Designing a minibinder against human Mucin-6

Target, human Mucin-6 (MUC6): GHCSLEGGSFVTTFDARPYRFHGTCTYILLQSPQLPEDGALMAVYDKSGVSHSETSLVAVVYLSRQDKIVISQDEVVTNNGEAKWLPYKTRNITVFRQTSTHLQMATSFGLELVVQLRPIFQAYVTVGPQFRGQTRGLCGNFNGDTTDDFTTSMGIAEGTASLFVDSWRAGNCPAALERETDPCS

Starting binder: SMKRIRVAIIVEGDPEKILEASDKIYEIAEELGVQVMVYQREEDGKLTVVIWVEGDEEKVKEFVERVREILKELGAKVEVDEDEL

Computed backbone of the complex, before any changes:
Amino acid sequence: GHCSLEGGSFVTTFDARPYRFHGTCTYILLQSPQLPEDGALMAVYDKSGVSHSETSLVAVVYLSRQDKIVISQDEVVTNNGEAKWLPYKTRNITVFRQTSTHLQMATSFGLELVVQLRPIFQAYVTVGPQFRGQTRGLCGNFNGDTTDDFTTSMGIAEGTASLFVDSWRAGNCPAALERETDPCS
Amino acid sequence: SMKRIRVAIIVEGDPEKILEASDKIYEIAEELGVQVMVYQREEDGKLTVVIWVEGDEEKVKEFVERVREILKELGAKVEVDEDEL
């Protein structure tokens, strides 16, 4: 299964459903019982223009009980807040430079993340077949049916991307269209 | 230097009621200067709410105690897991 996060806040789910959203928050990309130690993959979006209507990916986070790996657009990789030299290994995870413009996080549990650093910060999530029908989050549920990929964190299938995305917020941030200004710069 | 810790608070109960408390939880986090993420996950067919808090050890412990009290008033079952940082 493949999920992509491309410029202008475009997402394509594991079931190949494309959508776009506008938001400045940390969102859950992927939850699954297949991720060890309560793992979750998250995406951080921030303003890319003068308004919240233009947002883009600025970091990808893998969070578990043991690790908090952050790959950010400034090309720095951290674990638990400490910058790491690449290649970087934990018990189950290896982060390495795939090419001059791409980083890869490979895992022993069937999750692979490729991050394009330049020219635009983008991310590509690949999961093995054991994840089929067992995913939640912005990447959808991986059940072969696009009609319920917009399932909220409360288990409700929505018809619009904005309601679906807002339900997957993992931080204190406004719904995409409710705040008028960036509160901080 | 100050010791930083990360704690997971796992909450079982009515998710809608627990999430209604999220504004208060975020207010406490801001007051104490700790970093918090609140989200839902599914375990064994049940929805649970996860609260990750990270920051100065003393502030995180205070956060956990205050949030535990709020969640108990809502009738939620609370489990606290400590992580190594």
């Amino acid at each position: 299964g493949h999920c992509s996060l491309e410029g202008g806040s475009f997402v394509t789910t594991f079931d190949a459903r494309p959508y776009r959203f506008h938001g400045t928050c940390t969102y859950i990309l992927l939850q699954s019982p297949q991720l060890p130690e309560d793992g979750a993959l998250m995406a951080v979006y921030d303003k890319s223009g003068v308004s919240h209507s233009e947002t883009s990916l600025v970091a990808v986070v893998y969070l578990s009980r043991q690790d908090k790996i952050v790959i950010s657009q400034d090309e720095v990789v951290t674990n638990n807040g400490e910058a790491k030299w690449l290649p970087y290994k934990t018990r189950n995870i290896t982060v390495f430079r795939q090419t001059s413009t791409h980083l890869q996080m490979a895992t022993s549990f069937g999750l692979e993340l490729v991050v394009q650093l330049r020219p635009i910060f983008q991310a590509y999530v690949t999961v093995g077949p054991q994840f089929r029908g067992q995913t939640r989050g912005l990447c959808g549920n991986f059940n072969g049916d696009t009609t319920d990929d917009f399932t909220t964190s409360m288990g409700i299938a929505e018809g619009t991307a904005s309601l679906f995305v807002d339900s997957w917020r993992a931080g204190n941030c406004p719904a995409a269209l409710e705040r008028e200004t960036d509160p901080c710069s | 230097s100050m010791k930083r810790i990360r704690v997971a608070i796992i909450v079982e109960g009515d998710p809608e009621k627990i999430l209604e408390a999220s504004d208060k939880i975020y207010e406490i986090a801001e007051e104490l200067g700790v970093q918090v993420m609140v989200y839902q996950r599914e375990e064994d067919g049940k929805l649970t709410v996860v609260i990750w808090v990270e920051g100065d050890e003393e502030k995180v412990k205070e956060f956990v105690e205050r949030v535990r009290e709020i969640l108990k008033e809502l009738g939620a079952k609370v489990e606290v897991d400590e992580d190594e940082l």

All structures and binding effects here are model predictions, so experiments could show something different.

1. The first round tries Q35D on the binder's second strand, where Q35 only grazes the target's K68. According to the prediction, this variant binds about as well as the starting design, which remains the running best. D35 makes no consistent contact with the target. A negative charge might seem a natural partner for lysine, but aspartate is probably too short to make use of it here.

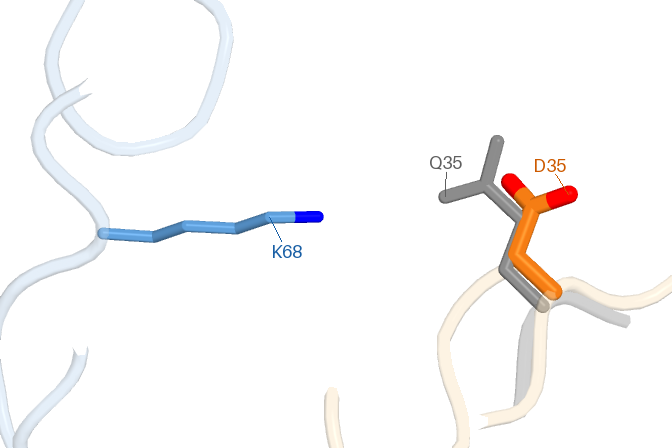
Q35D near the target's K68, with the old side chain in gray, the new one in orange and the target in blue. Throughout, dashed lines are the polar contacts of just the one model drawn; the text follows the consensus of the predictions, so the two can differ.

2. L47Q replaces a leucine on the binder's third strand that rests against the target's M154. The predicted binding outlook is strongly negative, and the swap is dropped. The model cannot place this variant reliably, so there are no new contacts to interpret. Leucine against methionine is a good hydrophobic match, which a polar amide likely spoils.

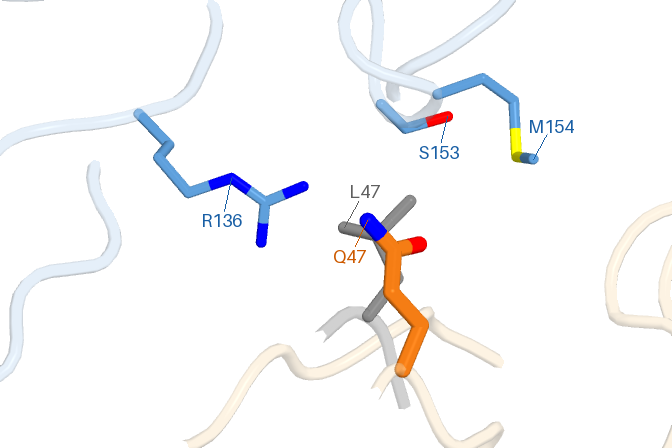
L47Q with the target's R136, S153 and M154.

3. This round combines L47D and L85D, changing the leucine beside the target's M154 and the binder's last residue, which lies against the target's N80. The computed call is much weaker binding than the running best, so both leucines stay. No trustworthy binding arrangement emerges. Putting a charge against M154 could be enough to explain this, given round 2, but the effect of L85D cannot be separated out.

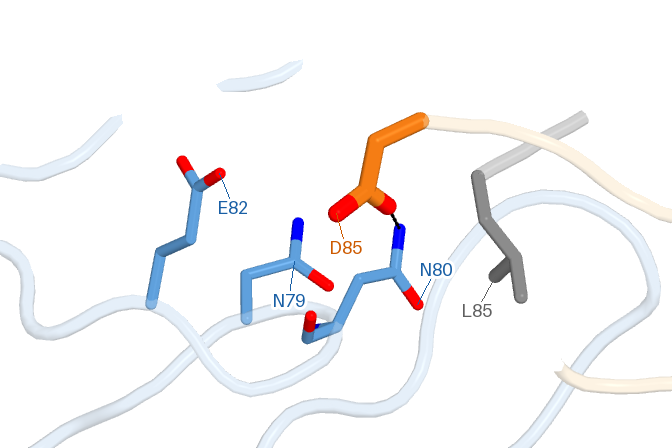
L85D with the target's N79, N80 and E82.

4. Q35M puts a hydrophobic side chain in place of the glutamine that brushes the target's K68. With Q35M in place, predicted binding falls sharply, and the running best stands. The binder's placement becomes uncertain, leaving no dependable contacts to explain so large a drop. One possibility is that this spot beside a lysine needs a polar residue.

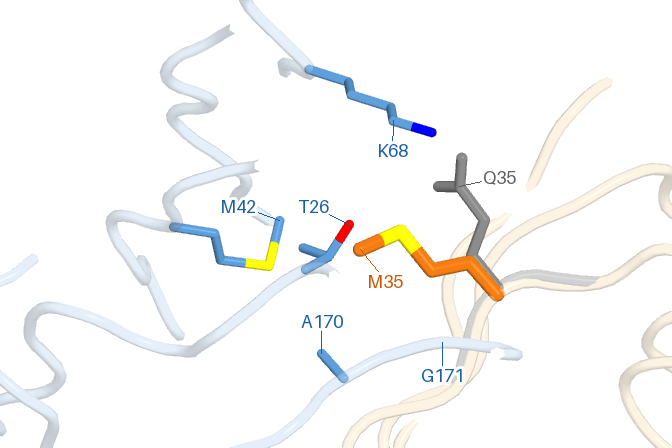
Q35M, with the old binder laid onto the new pose, near the target's T26, M42, K68, A170 and G171.

5. Q35E keeps the length of that same glutamine, at the fringe of the target's K68, and adds a negative charge. When Q35E is applied, binding is expected to strengthen, making this the running best. E35 still only skims K68, and the binder's D83 loses its packing against the target's R65, so the contacts do not explain the gain. Plausibly glutamate carries its charge nearer the lysine than aspartate could, adding attraction without close contact.

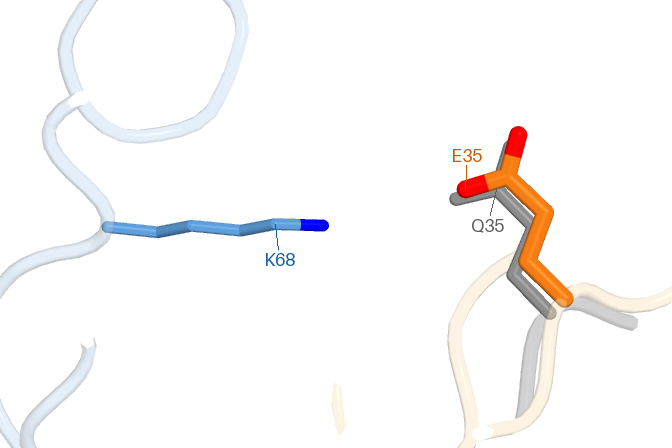
Q35E beside the target's K68.

6. M37L and Y39L come together on the second strand. The binder's M37 and Y39 both sit against the target's M42 and A170, and Y39 also touches its I28. The variant is predicted to bind far less tightly than the running best and is set aside. L37 keeps methionine's partners and adds the target's T26, while L39 retains only I28. The binder's Q40 also loses its hydrogen bond to the target's S153, though new polar contacts form elsewhere. Losing the broad ring at position 39 is a reasonable suspect, but neither swap is tested alone.

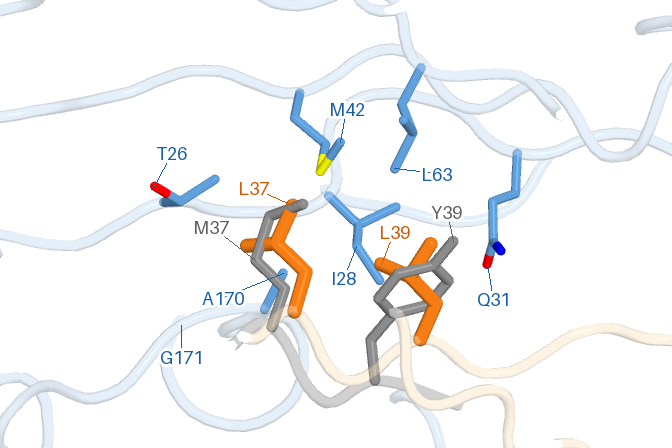
M37L and Y39L among target residues including T26, I28, M42 and A170.

7. P15V and M37Y change a first-helix proline that touches the target's M154 and the methionine lying on the target's M42 and A170. According to the prediction, this variant binds far better than the running best, and both swaps carry forward alongside Q35E. V15 stays against M154. Y37 spreads across the target's T26, M42, L63, K68 and A170 and hydrogen bonds to K68, whose salt bridge moves from the binder's E54 to E35. A ring with a polar tip seems well suited to a hydrophobic patch bordered by lysine, and valine may suit the helix better than proline, but the gain belongs to the pair.

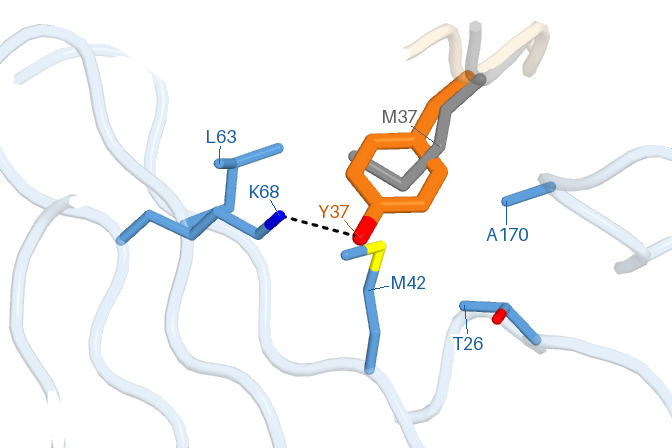
M37Y with the target's T26, M42, L63, K68 and A170.

8. A8K places a long, positive side chain on the first strand, where alanine has no lasting contact with the target. The modelled outlook for binding is negative, so the swap is not kept. K8 forms a salt bridge with the target's D38 but also sits near its positively charged R65, and the binder's Y37 loses packing against the target's K68 and A170. Repulsion and disturbed packing probably outweigh the new salt bridge.

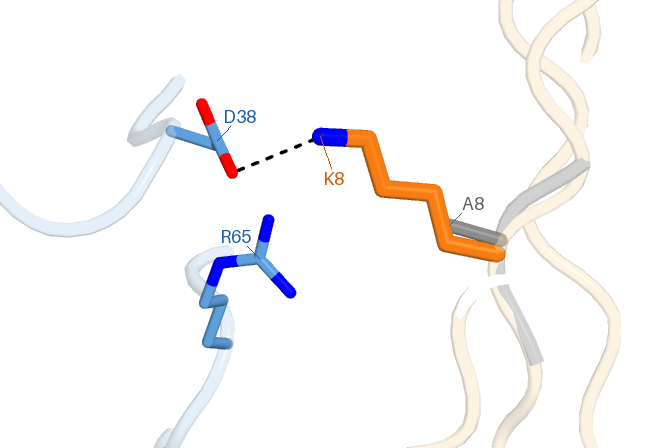
A8K with the target's D38 and R65.

9. Y26S shrinks a first-helix tyrosine that lies against the target's G171 and N172 and hydrogen bonds to the G171 backbone. The model calls binding greatly weakened relative to the running best, and tyrosine stays. S26 hydrogen bonds to N172 but packs against neither residue, while the binder's Y37 slips off the target's T26 and L63. The hydrogen bond apparently cannot replace close packing on this target loop.

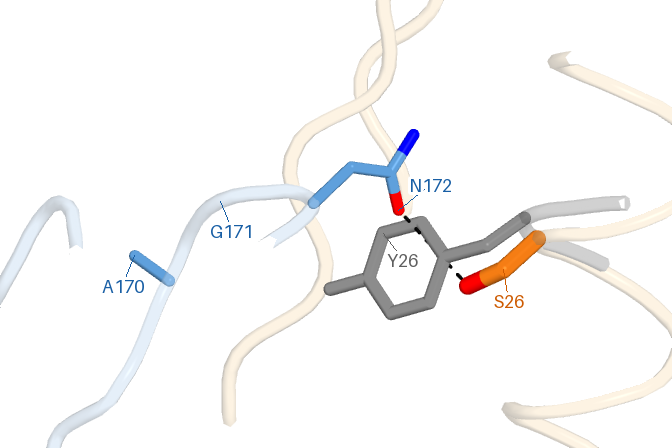
Y26S beside the target's A170, G171 and N172.

10. A8Y gives an aromatic ring to the first-strand alanine, which makes no regular contact with the target. With A8Y in place, computed binding stays roughly level, and the running best is unchanged. Y8 leans on the target's R65 and hydrogen bonds to its S64 backbone. Losses elsewhere may cancel these gains, among them the salt bridge from the binder's D81 to R65.

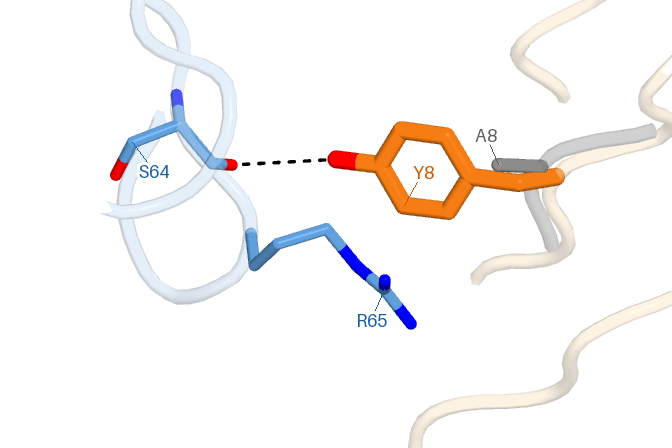
A8Y with the target's S64 and R65.

11. A8W puts a larger ring system at that same unengaged alanine. When A8W is applied, the model expects the hold on the target to strengthen, and this becomes the running best. W8 lies across the target's L63, S64 and R65 with no contacts lost elsewhere, although the binder's R41 comes near the like-charged R65. The broad, uncharged indole likely covers this stretch more fully than tyrosine does, without bringing a positive charge of its own as lysine did.

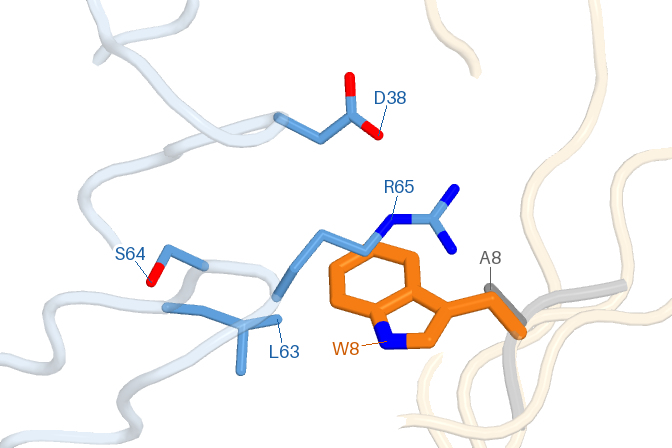
A8W with the target's D38, L63, S64 and R65.

12. Y26L substitutes leucine for the tyrosine that covers the target's G171 and N172 and bonds to the G171 backbone. This variant is expected to bind less tightly than the running best, so it is dropped. L26 touches only G171, and the binder's Y37 loses its hydrogen bond to the target's K68 and its packing on A170. Hydrophobic bulk alone seems insufficient here, perhaps because it leaves the polar N172 without a partner.

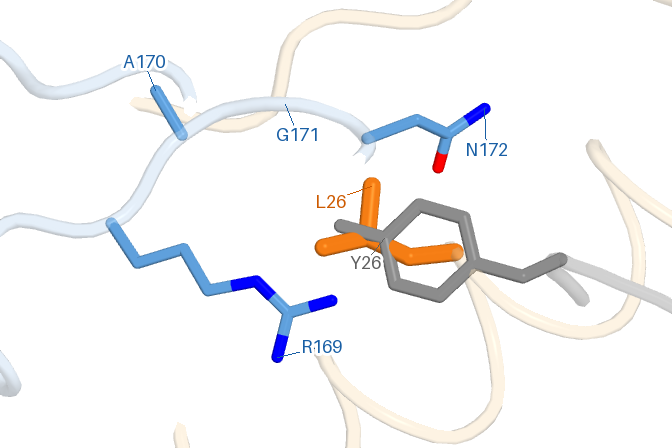
Y26L with the target's R169, A170, G171 and N172.

13. Y26T trades the same tyrosine, with its contacts to the target's G171 and N172, for a small, branched side chain bearing a hydroxyl. According to the prediction, binding is about the same as for the running best, which keeps Y26. The threonine sits against N172, while the binder's E16, Y37 and D81 pick up packing on the target's M154, G171 and R65, respectively. So a ring does not appear essential. Tyrosine and threonine both pack against N172, whereas serine and leucine do not, which may be the distinction that matters.

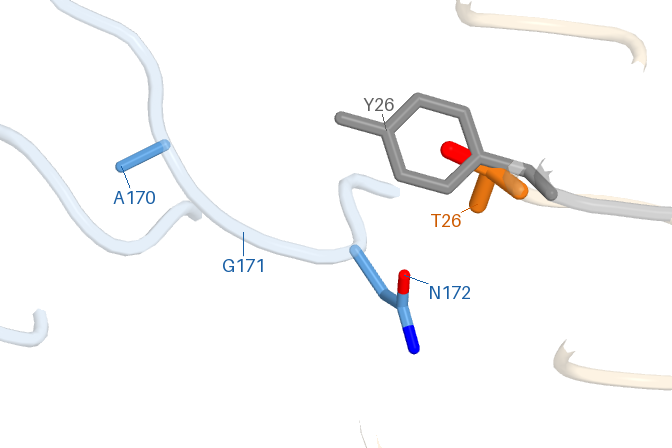
Y26T beside the target's A170, G171 and N172.

14. E42D shortens a second-strand glutamate that, in the running best, rests on the target's R136 and forms a salt bridge with it. The predicted binding outlook is neutral, and E42 stays. D42 still touches R136 but no longer makes the salt bridge, suggesting that this charge pair contributes little.

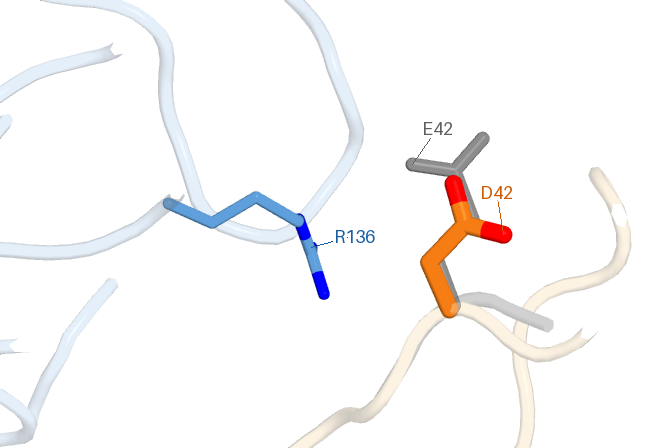
E42D beside the target's R136.

The best design overall is the one from round 11, carrying A8W, P15V, Q35E and M37Y. It is predicted to bind far better than the start, and its interface is modelled with confidence.

Final binder: SMKRIRVWIIVEGDVEKILEASDKIYEIAEELGVEVYVYQREEDGKLTVVIWVEGDEEKVKEFVERVREILKELGAKVEVDEDEL

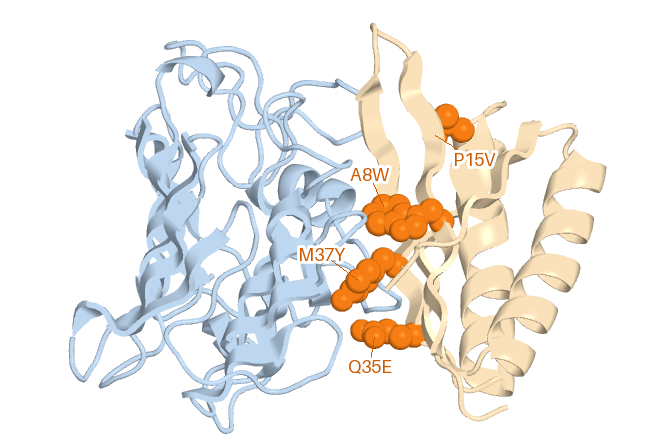
The final complex, with the target in pale blue, the binder in pale orange and the side chains changed by A8W, P15V, Q35E and M37Y as orange spheres.

For this target, the predictions favor an interface built around the binder's second strand, where V38 makes a backbone hydrogen bond with the target's A170. On either side, they favor tyrosines at 37 and 39 over the largely hydrophobic patch formed by the target's I28, M42, L63 and A170, though both positions were changed only in paired swaps. Tryptophan is preferred at binder position 8, covering the target's L63 to R65, and glutamate at 35, facing its K68. The target's M154 is best served by nonpolar neighbors: the binder's L47, along with V15, whose own contribution is untested. Binder position 26 appears to need a side chain that packs against the target's N172, as tyrosine and threonine do, while position 42 accepts either acid.

The predictions argue against polar or charged replacements for the binder's L47, lysine at 8, methionine at 35, serine or leucine at 26, and leucines at 37 and 39 together.